User: The target is the YbjN domain-containing protein from Eubacteriales: MFNIDSSIFMSKLTKFGIHAVPDNRKMKDNVCSFFFPKLYDELPDLIMNCVCDGNTDSILFALSVPITRTADIQIIQKLCCNLNAIGAMHTKIQDNLFASTALIDLSTVNYSSDTEASTYAASAVLKILVEFERNYAAAYQYATTGNIDYLR

The starting minibinder is: MLERLERDADFFERLIEKVKKDEEMTPEQRKFQYVAVVVNSERIQFELEKLREAIRSSGISEEKKKELEERIERLKKRSKKIEAKAERLLKKLN

The two are predicted to dock like this:
Amino acid sequence: MFNIDSSIFMSKLTKFGIHAVPDNRKMKDNVCSFFFPKLYDELPDLIMNCVCDGNTDSILFALSVPITRTADIQIIQKLCCNLNAIGAMHTKIQDNLFASTALIDLSTVNYSSDTEASTYAASAVLKILVEFERNYAAAYQYATTGNIDYLR
Amino acid sequence: MLERLERDADFFERLIEKVKKDEEMTPEQRKFQYVAVVVNSERIQFELEKLREAIRSSGISEEKKKELEERIERLKKRSKKIEAKAERLLKKLN
């Protein structure tokens, strides 16, 4: 069993210019939460949860934003379909939330040390953040603002 | 691929129980976790349908196709139960 070491995890993200802030409210063994302040215009701070379960070593990456009343719900539905066809995260409208998740499977990684697990976890998160920038940020900015210019 | 989706379902069944038992989580934290379960349960169902289509068009034996489709159907039903449980828990928080 390996724990994600939050200082190693944060150190790796910082080397790539990503400034994650630990969520100190509930730090437990095998669980760490982070948020990413002010990465994108018109978005709240993005929140990422890392949950490592003993039998299935996985990181849950999840984010959601409320859908503004000025957003066209049919456009939002089409965004979900398009993102789910090509993207690494699954996206769904749940209640009034535009919500995306990925489950990062750590079970294919050698469990030789906490350092190795933490390094792999940081690399996996960086890949998700690149995917978010490439494919998701504009959709999220539309969902929060209703401004179609984000989707051009 | 099917084995990975079965492990994903195991993870979310355990996550629901972990969240339910955590007396220190706020309602907002619980909502976040249960929403993540609902979204991932739909992902599992989405991926299972893609796998079913790939199996039907494959060159494997009809016996193996039937075996895999039965596993897919069982996992799809399991995923729907996970989703429904998370939705009930979300409803209780509202």
């Amino acid at each position: 069993m390996f724990n994600i070491d939050s200082s190693i995890f944060m150190s790796k993200l910082t080397k790539f210019g990503i400034h994650a802030v630990p969520d100190n409210r509930k730090m437990k063994d095998n669980v760490c939460s982070f948020f990413f302040p002010k990465l994108y215009d018109e978005l709240p701070d993005l929140i990422m949860n890392c949950v490592c379960d003993g039998n299935t070593d996985s990181i849950l990456f999840a984010l959601s934003v409320p859908i503004t009343r000025t957003a066209d719900i049919q456009i939002i539905q089409k965004l979900c379909c398009n993102l789910n066809a090509i993207g690494a995260m699954h996206t769904k409208i749940q209640d009034n939330l535009f919500a995306s998740t990925a489950l990062i499977d750590l079970s294919t990684v050698n469990y030789s040390s906490d350092t190795e697990a933490s390094t792999y976890a940081a690399s996996a998160v960086l890949k998700i953040l690149v995917e978010f920038e490439r494919n998701y940020a504009a959709a999220y900015q539309y969902a929060t603002t209703g401004n179609i210019d984000y989707l051009r | 691929m099917l084995e990975r989706l079965e492990r994903d379902a195991d993870f979310f069944e355990r996550l629901i129980e972990k969240v339910k038992k955590d007396e220190e989580m706020t309602p907002e934290q619980r909502k976040f976790q249960y929403v993540a379960v609902v979204v991932n349960s739909e992902r599992i169902q989405f991926e299972l349908e893609k796998l079913r289509e790939a199996i039907r068009s494959s060159g494997i034996s009809e016996e193996k196709k039937k075996e895999l489709e039965e596993r897919i159907e069982r996992l799809k039903k399991r995923s729907k139960k996970i989703e429904a449980k998370a939705e009930r828990l979300l409803k209780k928080l509202n």

Reply: All structures and binding effects here are computed predictions, not experimental findings.

User: What happens if the binder takes D to N at position 22 and Q to K at position 33?

Reply: D22 forms a salt bridge with target K28, and Q33 grazes target N49 and L60. The pair is predicted to weaken binding sharply, so the parent sequence stays. No reliable complex emerges, though losing the salt bridge may contribute.

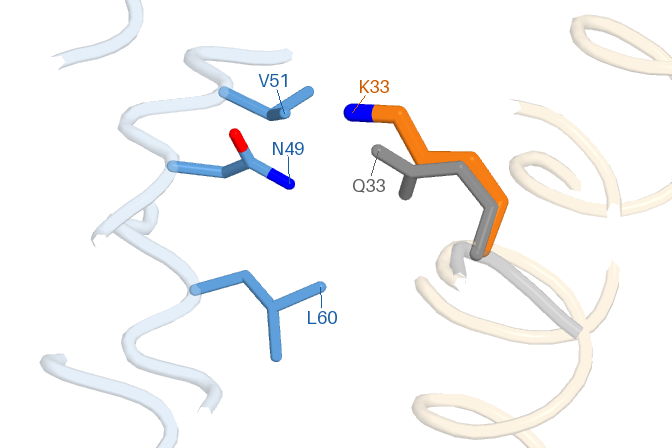
Q to K at position 33, overlaid on the parent's pose near target N49, V51 and L60, with the old side chain gray, the new one orange and target residues blue. Dashes in these pictures mark polar contacts in a single prediction; the text follows the consensus of the predictions, so the two can differ.

User: What about E to D at position 42 and L to I at position 90?

Reply: E42 hydrogen-bonds to target H90 and forms a salt bridge with K92, while binder L90 brushes target Q94. This design is superior by the score and becomes the parent sequence. The shorter D42 keeps the hydrogen bond without the bridge, and I90 grazes target D95. New salt bridges join binder K18 and K31 to target D53 and D95, respectively, and may explain the gain.

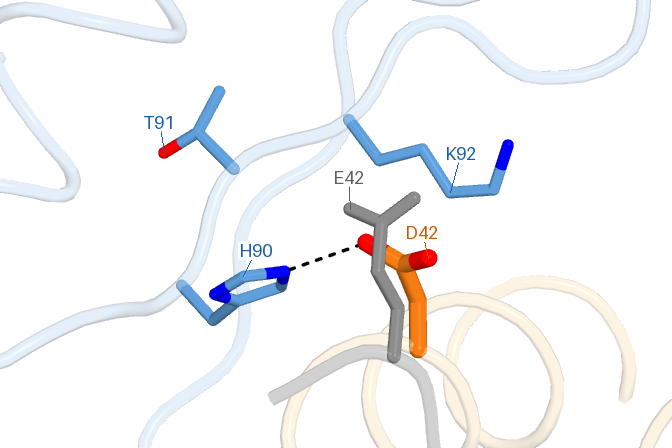
E to D at position 42, beside target H90 and K92.

User: Suppose we combine T to Q at position 26, Q to Y at 29, V to Y at 39 and E to N at 87?

Reply: T26 and Q29 skim target R25, and E87 skims target Q94. V39, on the second helix, nestles against target H90, K92, A99 and T101. The result is far inferior by the score and is dropped. Its placement is uncertain, but tyrosine may be too bulky for valine's niche.

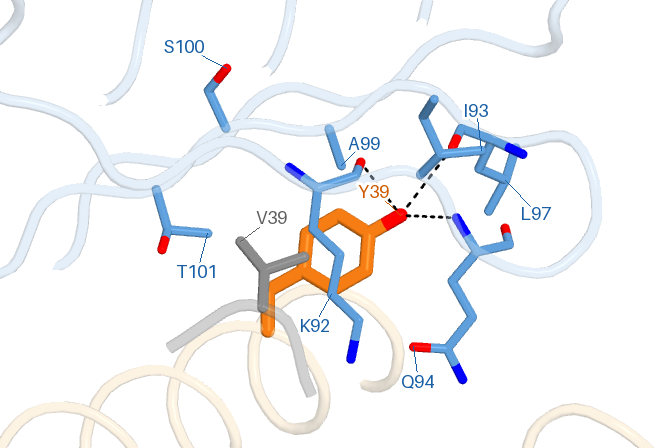
V to Y at position 39, near target K92, A99 and T101.

User: And D to I at position 8, R to E at 14, D to A at 42 and E to R at 87?

Reply: D8 rests on target L103, R14 and D42 hydrogen-bond to target T56 and H90 respectively, and E87 grazes target Q94. Predicted binding weakens greatly, and the parent sequence stands. There is no dependable structure, but alanine cannot keep the H90 bond, and E14 might repel target D53.

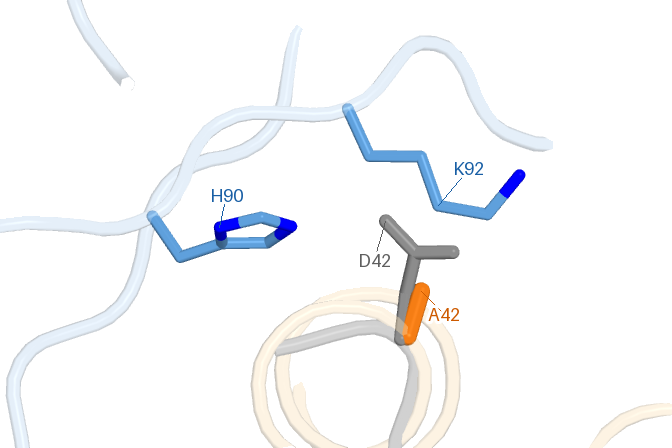
D to A at position 42, overlaid on the parent's pose by target H90 and K92.

User: How do Q to W at position 33, V to Y at 35, A to V at 36 and E to Y at 87 fare?

Reply: V35 sits against target Q94 and L97. The others lightly touch the target: Q33 at N49 and L60, A36 at L60, A62 and T101, and E87 at Q94. The design is far inferior by the score and is set aside. All the larger side chains find contacts, including a hydrogen bond from Y35 to target D95. Yet binder F11 and F12 leave target L60, suggesting that the added bulk displaces the first helix.

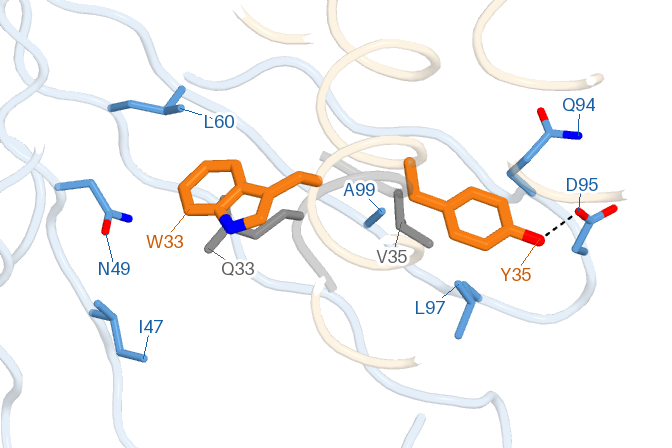
V to Y at position 35 and Q to W at position 33, near target N49, Q94, D95 and L97.

User: What of R to E at position 4, F to I at 11 and E to D at 83?

Reply: R4 pairs with target D105, F11 covers target T56, S58, L60 and L103, and E83 grazes target K92. These swaps are predicted to weaken binding and are not kept. E4 and D83 make no lasting contact, and I11 retains only T56. Both the lost charge pair and the reduced hydrophobic cover are plausible causes.

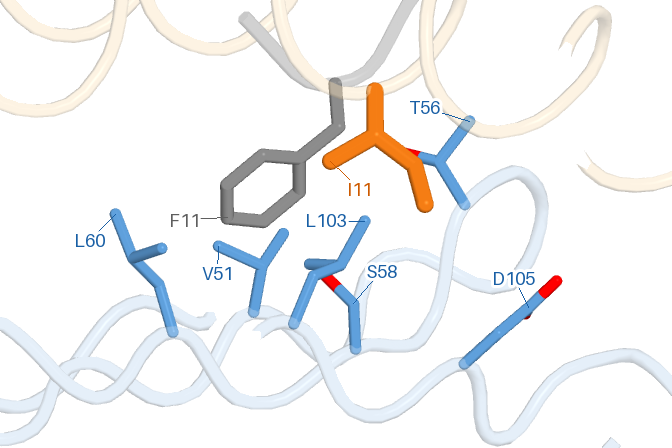
F to I at position 11, near target T56, S58, L60 and L103.

User: How about D to E at position 8, Q to T at 29 and F to E at 32?

Reply: D8 leans on target L103, Q29 brushes target R25, and F32 lies on target A62 and L63. This one is inferior by the score, leaving the parent sequence unchanged. E8 keeps its contact, T29 loses touch, and E32 only skims target I47. A carboxylate is probably a poor replacement for a ring on this nonpolar patch.

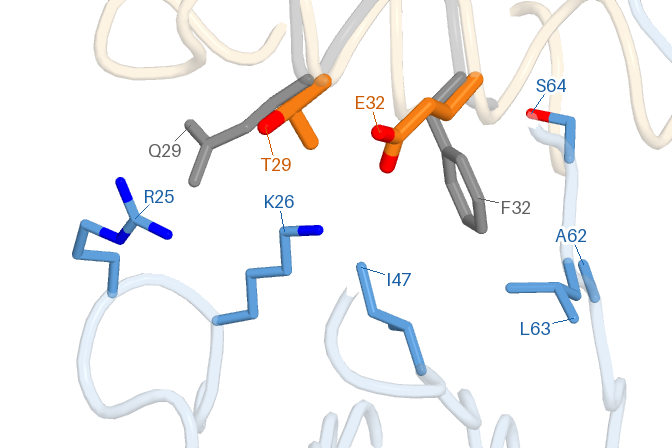
F to E at position 32 and Q to T at position 29, near target R25, I47, A62 and L63.

User: What comes of D to E at position 10, K to Y at 18 and N to D at 40?

Reply: D10 has no stable partner, K18 forms a salt bridge with target D53, and N40 hydrogen-bonds to target T101. Together the swaps are predicted to strengthen binding greatly, making this the parent sequence. E10 reaches target T56, Y18 settles on target V31, and D40 keeps its bond while fitting closer against T101. The broader packing likely outweighs the lost bridge, though no swap can be credited alone.

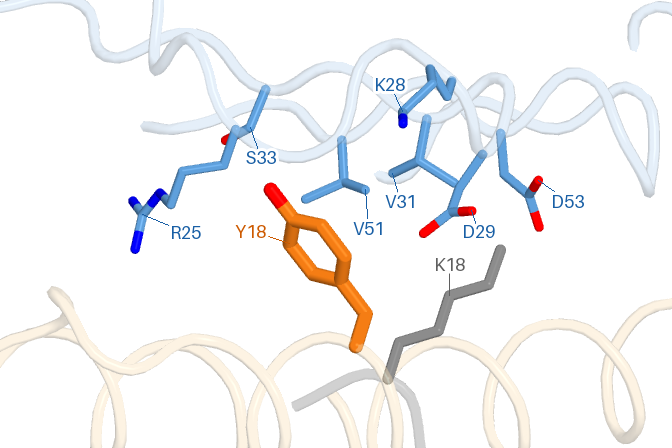
K to Y at position 18, near target V31 and D53.

User: What if we make R to A at position 4 and M to Y at position 25?

Reply: R4 forms a salt bridge with target D105, and the loop residue M25 rests on target R25. By the score the design is far inferior, so it is discarded. Y25 adds a hydrogen bond to target D23, but A4 hardly reaches D105. Binder E10, F11 and F12 each lose a contact, so the first helix may be seated less well.

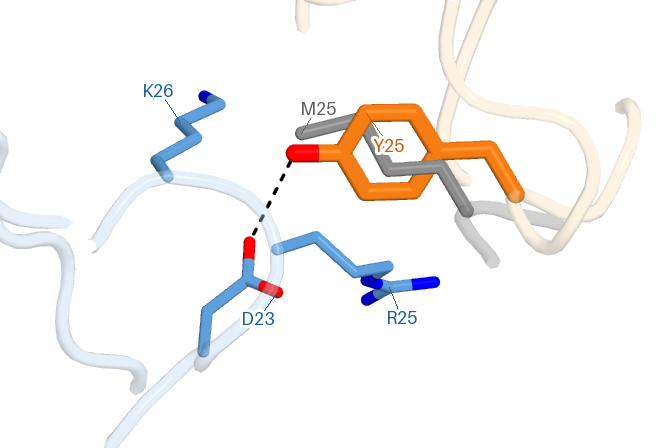
M to Y at position 25, beside target D23 and R25.

User: And E to P at position 10, M to P at 25 and F to Y at 32?

Reply: E10 touches target T56, M25 touches target R25, and F32 spans target I47, N49, A62 and L63. A large weakening of binding is predicted, and the parent sequence remains. With no trustworthy complex, I can only suggest that proline distorts the backbone or that the added hydroxyl fits poorly.

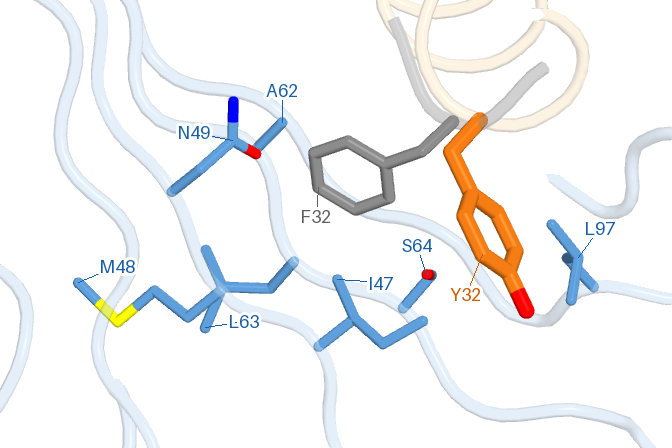
F to Y at position 32, near target I47, N49, A62 and L63.

User: Consider F to E at position 12, Y to E at 18, K to H at 31 and I to Y at 90.

Reply: F12 lies against target L60 and L103, and Y18 against target V31. Binder K31 and I90 both skim target D95, with I90 also near Q94. The combination is far inferior by the score and goes no further. Its position on the target is unresolved, but placing two charges beside hydrophobic residues could be costly.

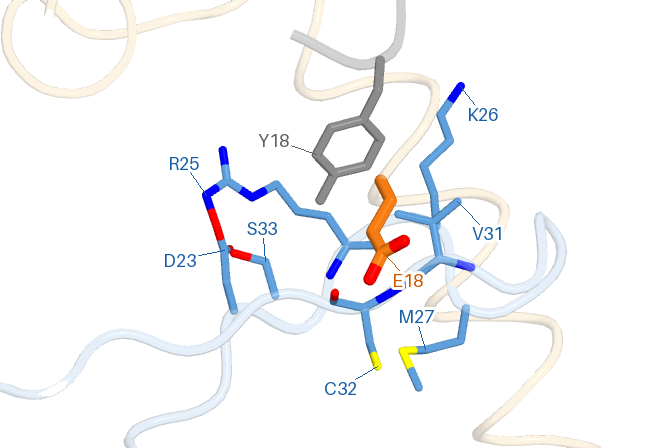
Y to E at position 18, overlaid on the parent's pose near target R25 and V31.

User: What do Y to M at position 18 and V to H at position 39 do?

Reply: Y18 covers target V31, and V39 fits among target H90, K92, A99 and T101. They are predicted to weaken binding severely and are not adopted. No credible arrangement results. Histidine may crowd the niche, and methionine lacks tyrosine's flat ring.

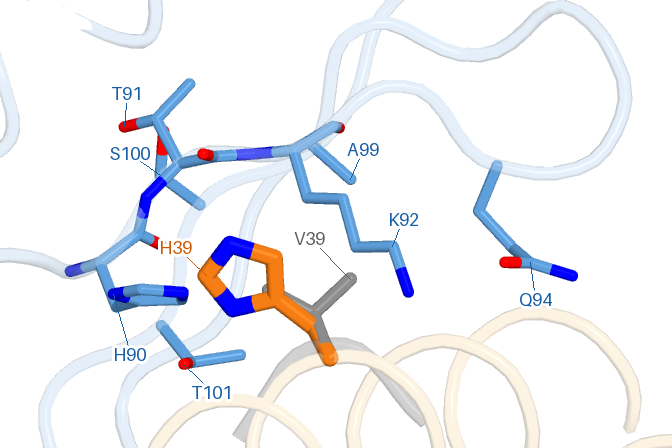
V to H at position 39, overlaid on the parent's pose near target H90, K92, A99 and T101.

User: How about F to M at position 11, R to K at 14, F to W at 32 and E to P at 87?

Reply: F11 spans target D53, T56, S58, L60 and L103, while R14 pairs with D53 and touches N55. F32 covers target I47, N49, A62 and L63, and E87 grazes Q94. The design is far inferior by the score, so the parent sequence holds. The structure is too uncertain to assign blame, since both phenylalanines change and proline enters the third helix.

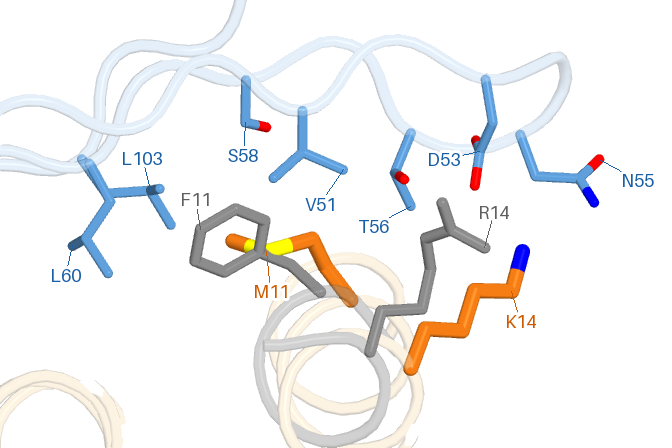
F to M at position 11 and R to K at position 14, near target D53, N55, L60 and L103.

User: And M to L at position 25, K to A at 31 and V to I at 39?

Reply: M25 meets target R25, binder K31 brushes target D95, and V39 occupies its niche by target T101. Binding is predicted to weaken greatly, and the swaps are dropped. No convincing complex forms. Even one extra carbon at position 39 may be too much, though the other swaps could be responsible.

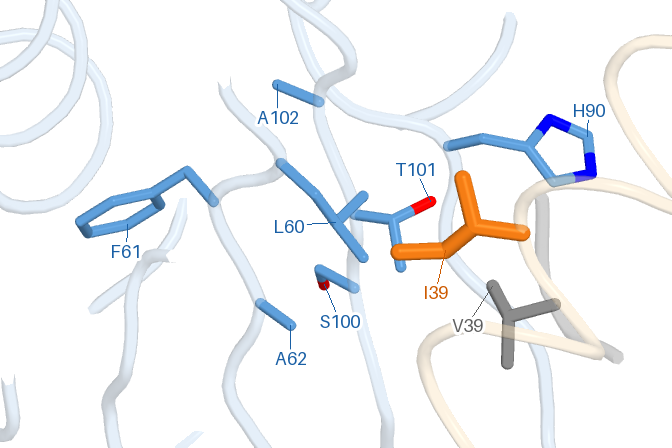
V to I at position 39, overlaid on the parent's pose near target H90, S100 and T101.

User: What follows from D to L at position 42 and R to Q at position 43?

Reply: Both old residues press against target H90, with D42 also hydrogen-bonding to it and touching K92. The pair is far inferior by the score and is left behind. The new contacts cannot be read reliably, but leucine, like alanine earlier, cannot supply that hydrogen bond.

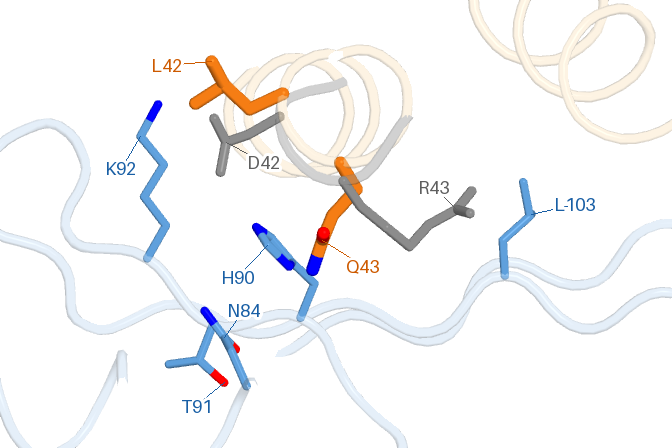
D to L at position 42 and R to Q at position 43, overlaid on the parent's pose near target H90 and K92.

User: What about L to F at position 15, Y to F at 18, A to M at 36 and D to E at 42?

Reply: L15 contacts target V51, Y18 target V31, and D42 target H90 and K92. A36 lightly touches target L60, A62 and T101. The prediction is much weaker binding, so the parent sequence stays. M36 packs widely and E42 regains the K92 bridge, but F15 shifts to L60 and F18 only grazes V31. Binder R7, E10 and R14 also lose contacts, again suggesting that bulk between the partners unseats the first helix.

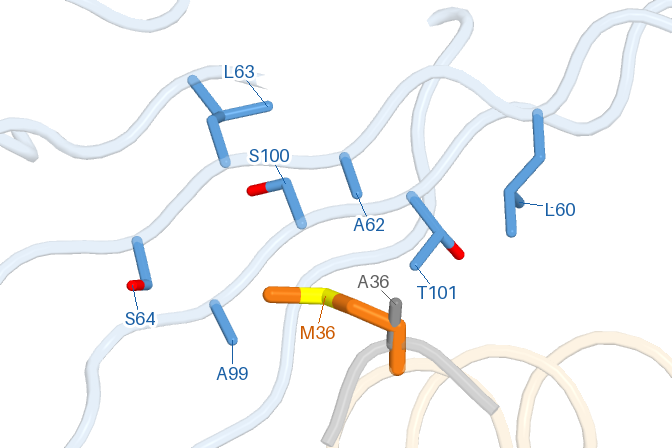
A to M at position 36, near target A62, L63, A99 and T101.

User: Suppose we make L to V at position 2, F to P at 12, Q to E at 29 and E to S at 70?

Reply: L2 and E70 have no lasting target contact, F12 lies on target L60 and L103, and Q29 grazes target F35. This design is predicted to strengthen binding and becomes the parent sequence. V2, P12 and S70 make no stable contact, and E29 skims target R25. Binder Y18 gains packing and a hydrogen bond with target D53, perhaps because proline adjusts the helix. Still, binder D8 now sits near the like-charged target D105, and the contacts do not fully explain the gain.

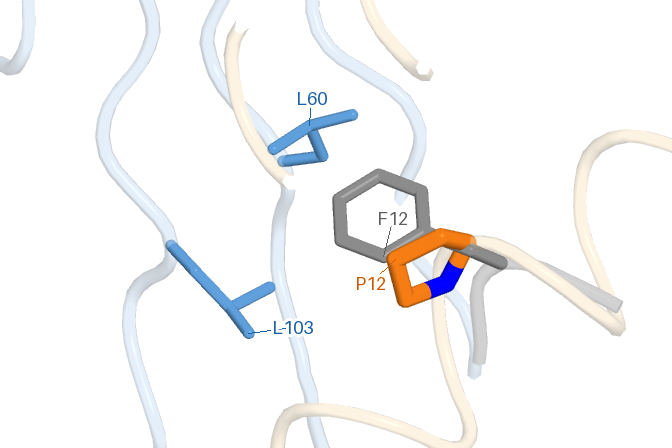
F to P at position 12, near target L60 and L103.

User: And F to L at position 11, E to Q at 29 and V to S at 39?

Reply: F11 covers target V51, D53, S58, L60 and L103, E29 brushes target R25, and V39 fills its niche around target T101. The design is far inferior by the score and is not kept. Q29 changes little, but L11 loses D53 and S58. S39 hydrogen-bonds to T101 and the H90 backbone yet gives up most of valine's packing, while binder D40 loses its T101 bond. Both smaller side chains probably underfill their sites.

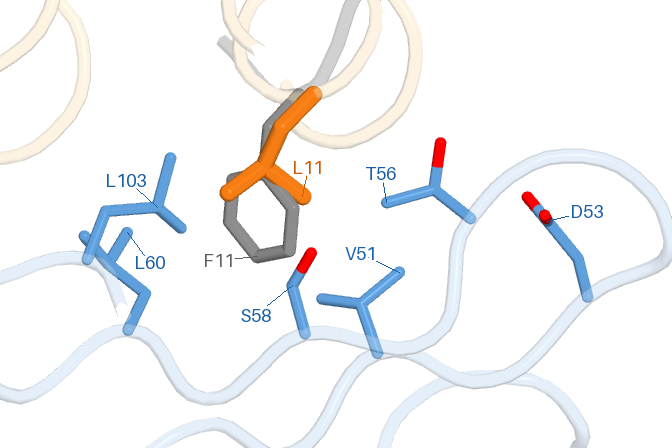
F to L at position 11, near target V51, D53, S58, L60 and L103.

User: Which design is best overall, and what does this target want?

Reply: The best is the current parent sequence, far superior to the start by the score and with a confidently predicted interface: MVERLERDAEFPERLIEYVKKDEEMTPEERKFQYVAVVVDSDRIQFELEKLREAIRSSGISEEKKKELESRIERLKKRSKKIEAKAERLIKKLN

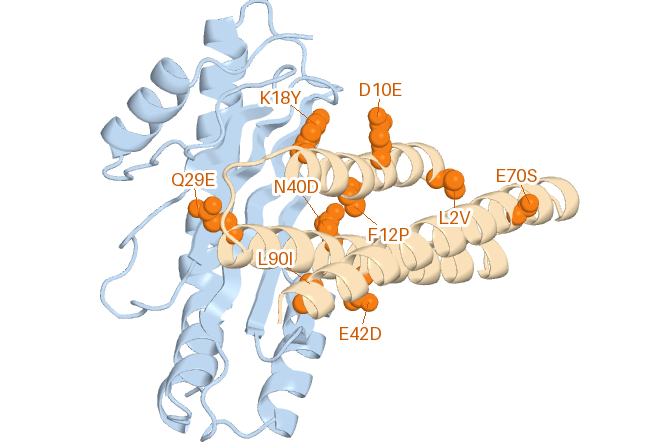
The whole final complex, with the target pale blue, the binder pale orange and side chains that differ from the start as orange spheres.

The predictions favor two helices lying across the target's strands, although grouped swaps make each position's role an inference. On the binder, they favor phenylalanine at 11 over target V51, L60 and L103, phenylalanine at 32 over target I47, A62 and L63, and a compact valine at 39 between target H90 and T101. Every design replacing one of these fares worse, whereas the ring at binder position 12 is dispensable.

Around that core, they favor tyrosine at binder position 18, with its ring on target V31 and hydrogen bonds to D53 and N55. Short acids at binder positions 40 and 42 bond to target T101 and H90, while binder R7, R14 and K31 pair with target D105, D53 and D95, respectively.

They argue against extra bulk at binder positions 33, 35 and 36, a charge at 32, nonpolar residues at 42, and gaining local contacts at the cost of the first helix's fit.